# Side-chain replacements in a minibinder against an Aurantimonadaceae aldolase

Target aldolase: MSLRDRGDDFEARFAHDADLRFRVESRATKLLGLWAAGRLGRSGDPAETYAADLVRHDLGAAGSDDVVDKVTADLAGQASREEVVRQLGAARLEAERQIRAQ

Starting binder: MPSKEERIRKLEKALFISLGPIYREYINEVRKILEKSGGELTEETKKKLEDARLFFEKRLRFMLKAFKERFEEILQ

Predicted starting complex, target first:
Amino acid sequence: MSLRDRGDDFEARFAHDADLRFRVESRATKLLGLWAAGRLGRSGDPAETYAADLVRHDLGAAGSDDVVDKVTADLAGQASREEVVRQLGAARLEAERQIRAQ
Amino acid sequence: MPSKEERIRKLEKALFISLGPIYREYINEVRKILEKSGGELTEETKKKLEDARLFFEKRLRFMLKAFKERFEEILQ
């Protein structure tokens, strides 16, 4: 182990931080999808399918607005866009907690 | 006092180290999908391959975004 590894582990921190951001965002999108599926009355495999499809939709998106817009449209007035934004924020906090607990 | 050049080389090394595992994970996932399908490109198999590609692309985008942010910080 070098002094760089002990004193300034820049390469490891870079990789870790980038991967953490990715995993948190991906997990948050899944959690948002499960919340939305619940509002649509779905459970079990249908709920997992909705969440997986949302994650897939997000893979091509330029930003989180596309995910929020899709969920808001799918809920068809059962939740406002503002509520979906709040739920995404909550999902991000929970995702970070879950990822850091691993 | 690392120079800007030294800081960029360090950042490039960090990116290089980060890319290997991402690529290996993708290639291993593709291999698993094709082995389970026996090489048959059913609609289910095509969807799984597409999902694997999109997941890999998103991981790359996050890594490159982190690289770009740090690169720009160095150049000010």

All structures and outcomes described here were computed, and none was measured experimentally.

## Asp51 to Ala, Phe67 to Leu

By the model's reckoning, this candidate bound more weakly than the running best, the starting design, and was dropped. On the binder's second helix, Asp51 had formed a salt bridge with target Arg56, and Phe67 had grazed target Phe14. Alanine cannot supply that charge, but the new complex was too uncertain to implicate either replacement.

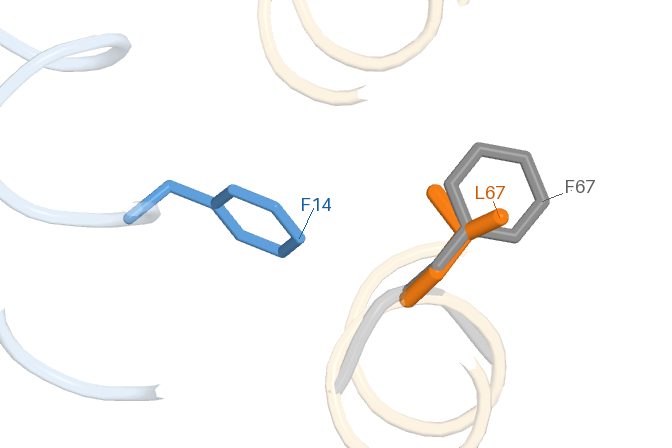
Phe67 to Leu near target Phe14, overlaid on the earlier pose, with the old side chain gray, the new one orange and target residues blue. Throughout, dashed lines are the polar contacts of just the one model drawn; only those that persist from model to model count as bonds in the text.

## Lys10 to Gly, Lys13 to Arg, Phe55 to Lys

This candidate roughly tied with the running best on predicted affinity and was not kept. On the first helix, Gly10 gave up lysine's packing against target Phe10 and its salt bridge to target Asp8, which Arg13 now engaged. On the second, position 55 traded target Phe22 for target Leu59. The binder shifted, losing some packing on target Phe14 while its Arg7 paired with target Glu11, so gains may have offset losses.

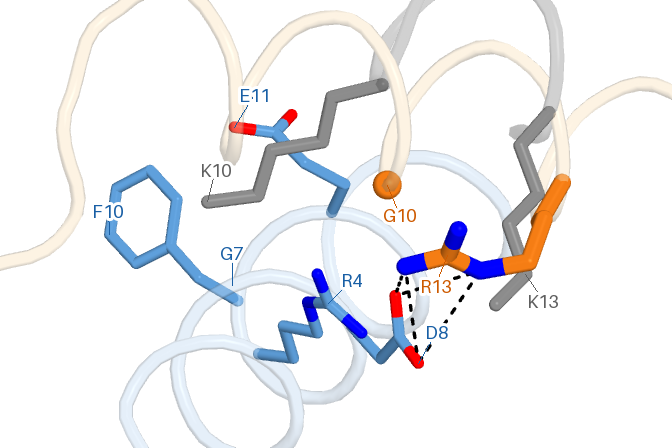
Lys10 to Gly and Lys13 to Arg, with target Asp8, Phe10 and Glu11.

## Phe55 to Val, Arg70 to Ile

The predicted result was a neutral change, and the starting design stayed. Val55 lay against target Leu59 instead of target Phe22. Near the end of the second helix, Ile70 packed on target Phe10 and Phe14. Arginine's salt bridge to target Asp17 disappeared, but so did its like-charge approach to target Arg21, possibly an even exchange.

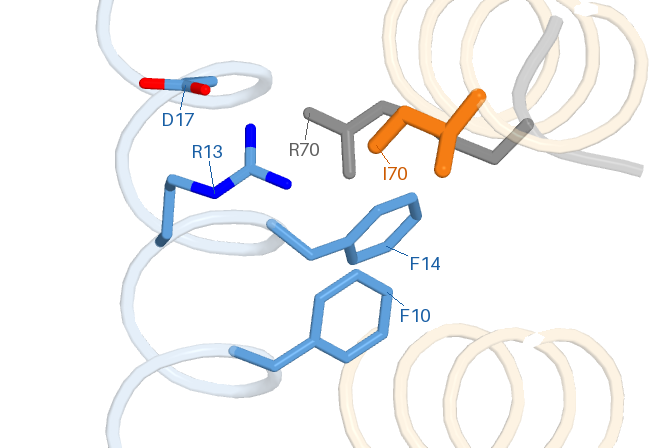
Arg70 to Ile, with target Phe10, Phe14 and Asp17.

## Asp51 to Trp, Phe62 to Glu, Met63 to Phe

In the model, this candidate performed far worse than the running best and was discarded. Binder Phe62 had rested on target Arg21, Phe22 and Glu25, and binder Met63 on target Phe14 and Ala18. No reliable pose emerged. Glu62 may have been repelled by target Glu25, and Trp51 could not preserve the salt bridge to target Arg56.

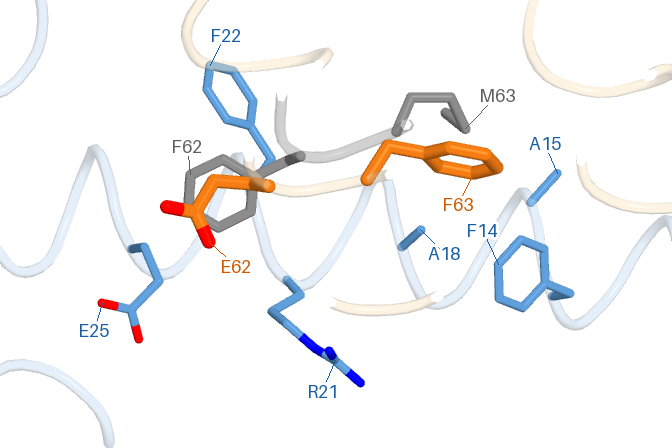
Met63 to Phe and Phe62 to Glu, with target Phe14, Ala18, Arg21, Phe22 and Glu25.

## Lys10 to Tyr, Arg59 to Glu, Arg61 to Ala

With these replacements, the binder's predicted hold loosened greatly, and none was retained. Lys10 had paired with target Asp8. On the second helix, Arg59 had paired with target Asp19, and Arg61 had hydrogen-bonded to the backbone of target Leu59. The model could not place the variant with confidence, perhaps partly because Glu59 would face another acid.

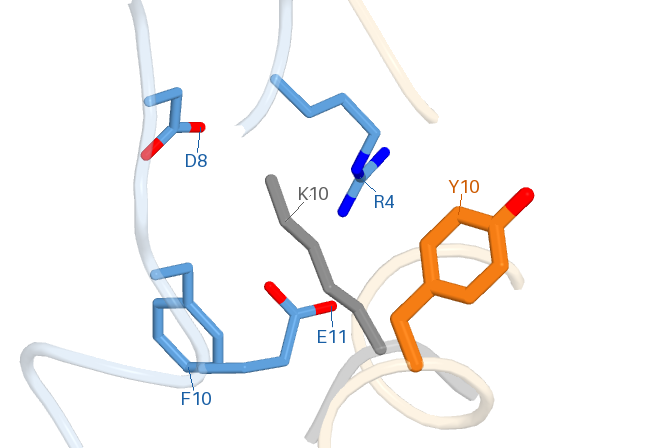
Lys10 to Tyr, overlaid on the earlier pose, with target Asp8, Phe10 and Glu11.

## Ala14 to Leu, Ala66 to Asp

This candidate was predicted to be a much weaker binder than the running best and was set aside. Ala14, on the first helix, had nestled against target Phe10, Glu11 and Phe14, while Ala66, on the second, had also touched target Phe14. The new pose was unresolved. Leucine may have been too bulky, or aspartate ill-suited to an aromatic face.

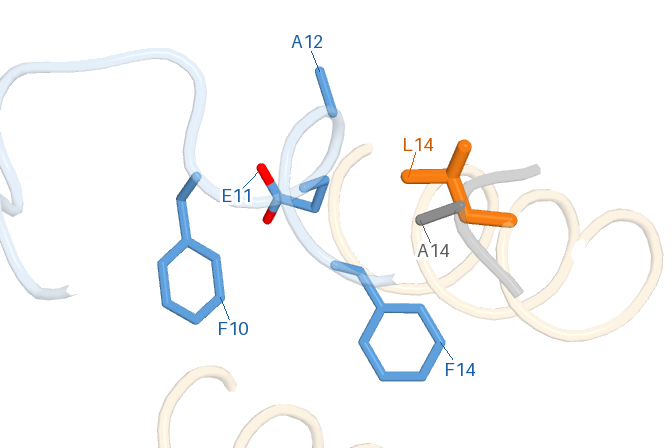
Ala14 to Leu, with target Phe10, Glu11 and Phe14.

## Lys10 to Met, Phe55 to Leu, Arg70 to His

By the model's reckoning, this candidate bound more strongly and became the running best. Met10 kept the packing on target Phe10 without the salt bridge to target Asp8, and Leu55 still met target Phe22. His70 only brushed target Phe14, shedding both arginine's attraction to target Asp17 and its proximity to target Arg21. Relief of repulsion may have helped, although no replacement was tested alone.

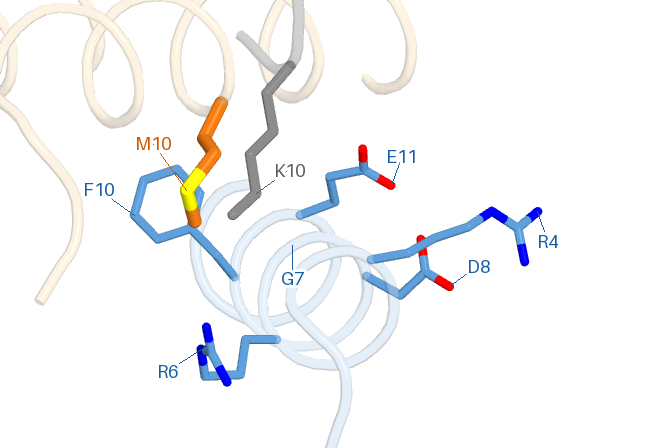
Lys10 to Met, with target Asp8, Phe10 and Glu11.

## Ala14 to Lys, Ala66 to Val, Phe67 to His

This candidate lost heavily to the running best on predicted affinity and was dropped. All three original binder residues had bordered target Phe14, and the variant had no dependable pose. A long, charged lysine in alanine's snug site was one plausible cause, and the more polar His67 another.

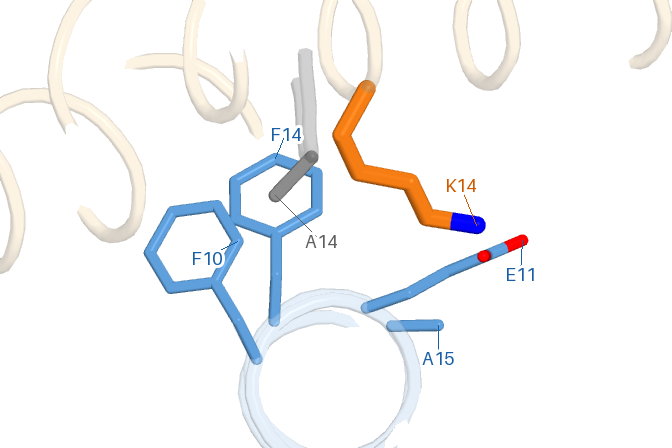
Ala14 to Lys, with target Phe10, Glu11 and Phe14.

## Ala14 to Val, Asp51 to Glu, Leu55 to Lys

The predicted result was a large setback, leaving the running best unchanged. The model found no convincing placement. Glu51 preserved the charge that had paired with target Arg56, and Lys55 had appeared in a neutral candidate. Suspicion therefore fell, without proof, on branched Val14 crowding target Phe10 and Phe14.

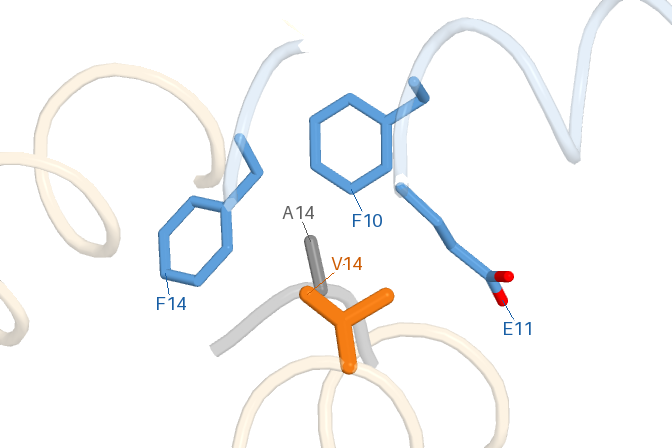
Ala14 to Val, with target Phe10, Glu11 and Phe14.

## Lys47 to Arg, Met63 to Phe

In the model, this candidate performed better than the running best and succeeded it. On the second helix, Arg47 remained a like charge near target Arg56. Phe63 kept methionine's contact with target Ala18 and exchanged target Phe14 for target Ala15 and Asp19. Binder Leu15 gained packing on target Phe14, as did binder Leu55 on target Leu59. The small target alanines probably left room for a ring, suggesting that Phe63's earlier failure came from its companion replacements.

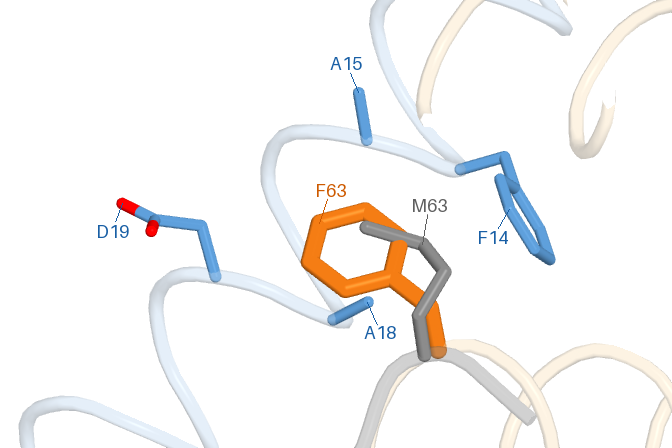
Met63 to Phe, with target Phe14, Ala15, Ala18 and Asp19.

## Lys13 to Arg, Glu57 to Ala, Phe67 to Ala

With these replacements, the predicted hold loosened sharply, and the candidate was discarded without a trustworthy pose. Binder Lys13 had been paired with target Glu11, while Glu57, on the second helix, had made no lasting target contact. Since Arg13 had been tolerated before, losing the Phe67 ring, by now packed against target Phe14, seemed the likeliest cause.

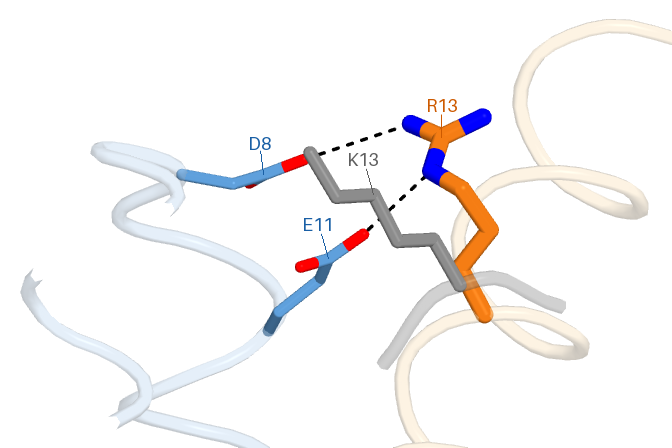
Lys13 to Arg, with target Asp8 and Glu11.

## Lys48 to Glu, Phe63 to His, Ala66 to Val

This candidate was a stronger predicted binder than the running best and was carried forward. Position 48, on the second helix, had no persistent target contact before or after. His63 retained only target Ala18, while Val66 extended alanine's packing from target Phe14 to target Asp17, Ala18 and Arg21. Binder Ser18 also met target Ala15. Valine may have filled spare space, although its effect was not isolated and it had earlier failed alongside Lys14 and His67.

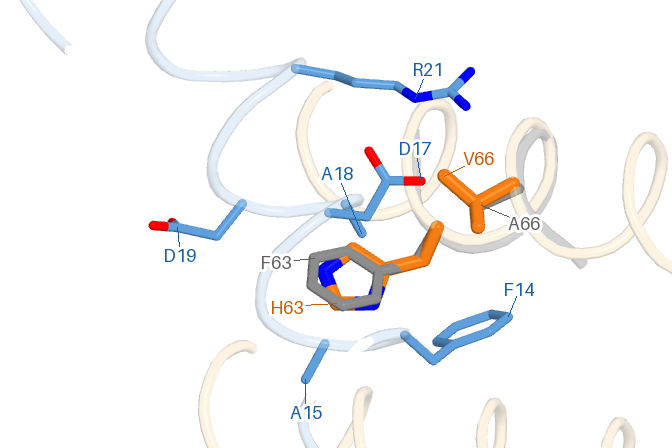
Ala66 to Val and Phe63 to His, with target Phe14, Asp17, Ala18 and Arg21.

## Leu11 to Ala, Phe62 to Met

By the model's reckoning, this candidate bound far more weakly than the running best and was not kept. On the first helix, Ala11 still touched target Phe10 but lost leucine's contact with target Phe14. Binder Ala14 and Ser18 lost that ring too, and binder Lys13 lost its salt bridge. Met62 met the same target residues as phenylalanine, perhaps less snugly. New contacts, including a hydrogen bond from binder His70 to target Asp17, apparently did not compensate.

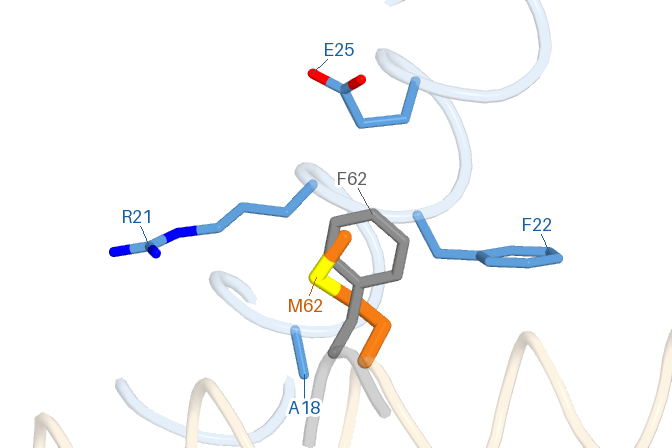
Phe62 to Met, with target Arg21, Phe22 and Glu25.

## Ala14 to Asn, Leu15 to Glu, Lys58 to Tyr

This candidate fell far behind the running best on predicted affinity and was dropped. Its pose was uncertain, but Asn14 and Glu15 would bring polar groups to target Phe14, where alanine and leucine had packed. On the second helix, Tyr58 could not reproduce lysine's salt bridge to target Asp58.

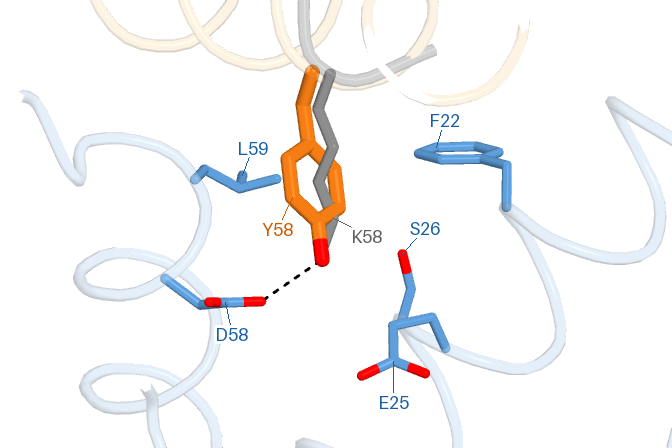
Lys58 to Tyr, with target Phe22, Asp58 and Leu59.

## Lys13 to Arg, Phe62 to Gly

The predicted result was a major setback, and the running best stood. Arg13 preserved lysine's packing and salt bridge with target Glu11, whereas Gly62 lost all packing on target Arg21, Phe22 and Glu25. Binder Arg61 also lost its hydrogen bond to the backbone of target Ala61. The missing ring, perhaps with glycine's poor helix propensity, most likely explained the decline.

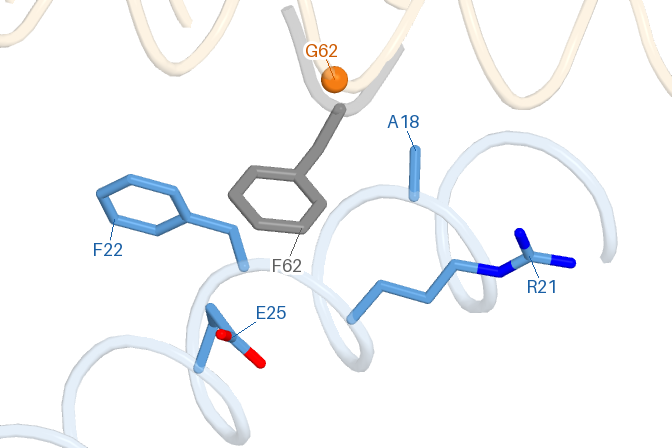
Phe62 to Gly, with target Arg21, Phe22 and Glu25.

## Ala14 to Gly, Leu54 to Tyr, Val66 to Arg

In the model, this candidate performed far worse than the running best and was discarded. No credible pose was found. Gly14 removed a methyl group from against target Phe10 and Phe14, Tyr54 enlarged a second-helix residue that had packed on target Leu59, and Arg66 would put positive charge beside target Arg21. Any of these could have contributed.

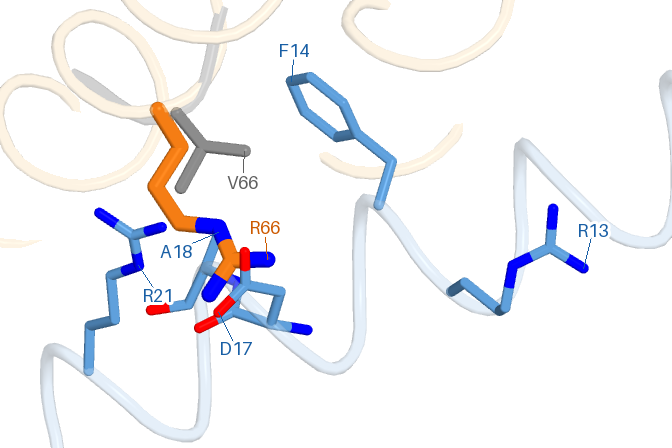
Val66 to Arg, overlaid on the earlier pose, with target Phe14, Asp17, Ala18 and Arg21.

## Final design and target preferences

The best design carried Lys10 to Met, Lys47 to Arg, Lys48 to Glu, Phe55 to Leu, Met63 to His, Ala66 to Val and Arg70 to His. Its interface was modelled with confidence, and it was predicted to bind far better than the starting design.

Final binder: MPSKEERIRMLEKALFISLGPIYREYINEVRKILEKSGGELTEETKRELEDARLLFEKRLRFHLKVFKEHFEEILQ

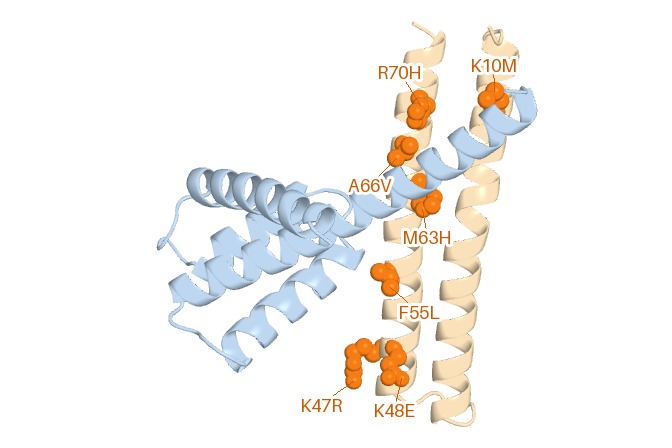
The final complex, with the target pale blue, the binder pale orange and side chains that differ from the start as orange spheres.

The predictions favored close, largely nonpolar packing around target Phe10 and Phe14, supplied by binder Leu11, Ala14, Leu15, Val66 and Phe67. Around target Phe22 and Leu59, they favored the binder's Phe62 ring and leucines at positions 54 and 55. Salt bridges completed the interface, joining binder Lys13, Asp51, Lys58, Arg59 and Glu69 to target Glu11, Arg56, Asp58, Asp19 and Arg21, respectively. Binder positions 10, 55, 63 and 70 accepted varied side chains.

The predictions disfavored every candidate that replaced binder Ala14, Asp51, Phe62 or Phe67, shortened Leu11, reversed the charge of Arg59 or put a charge at position 66. Because replacements always came in groups, these preferences remained inferences.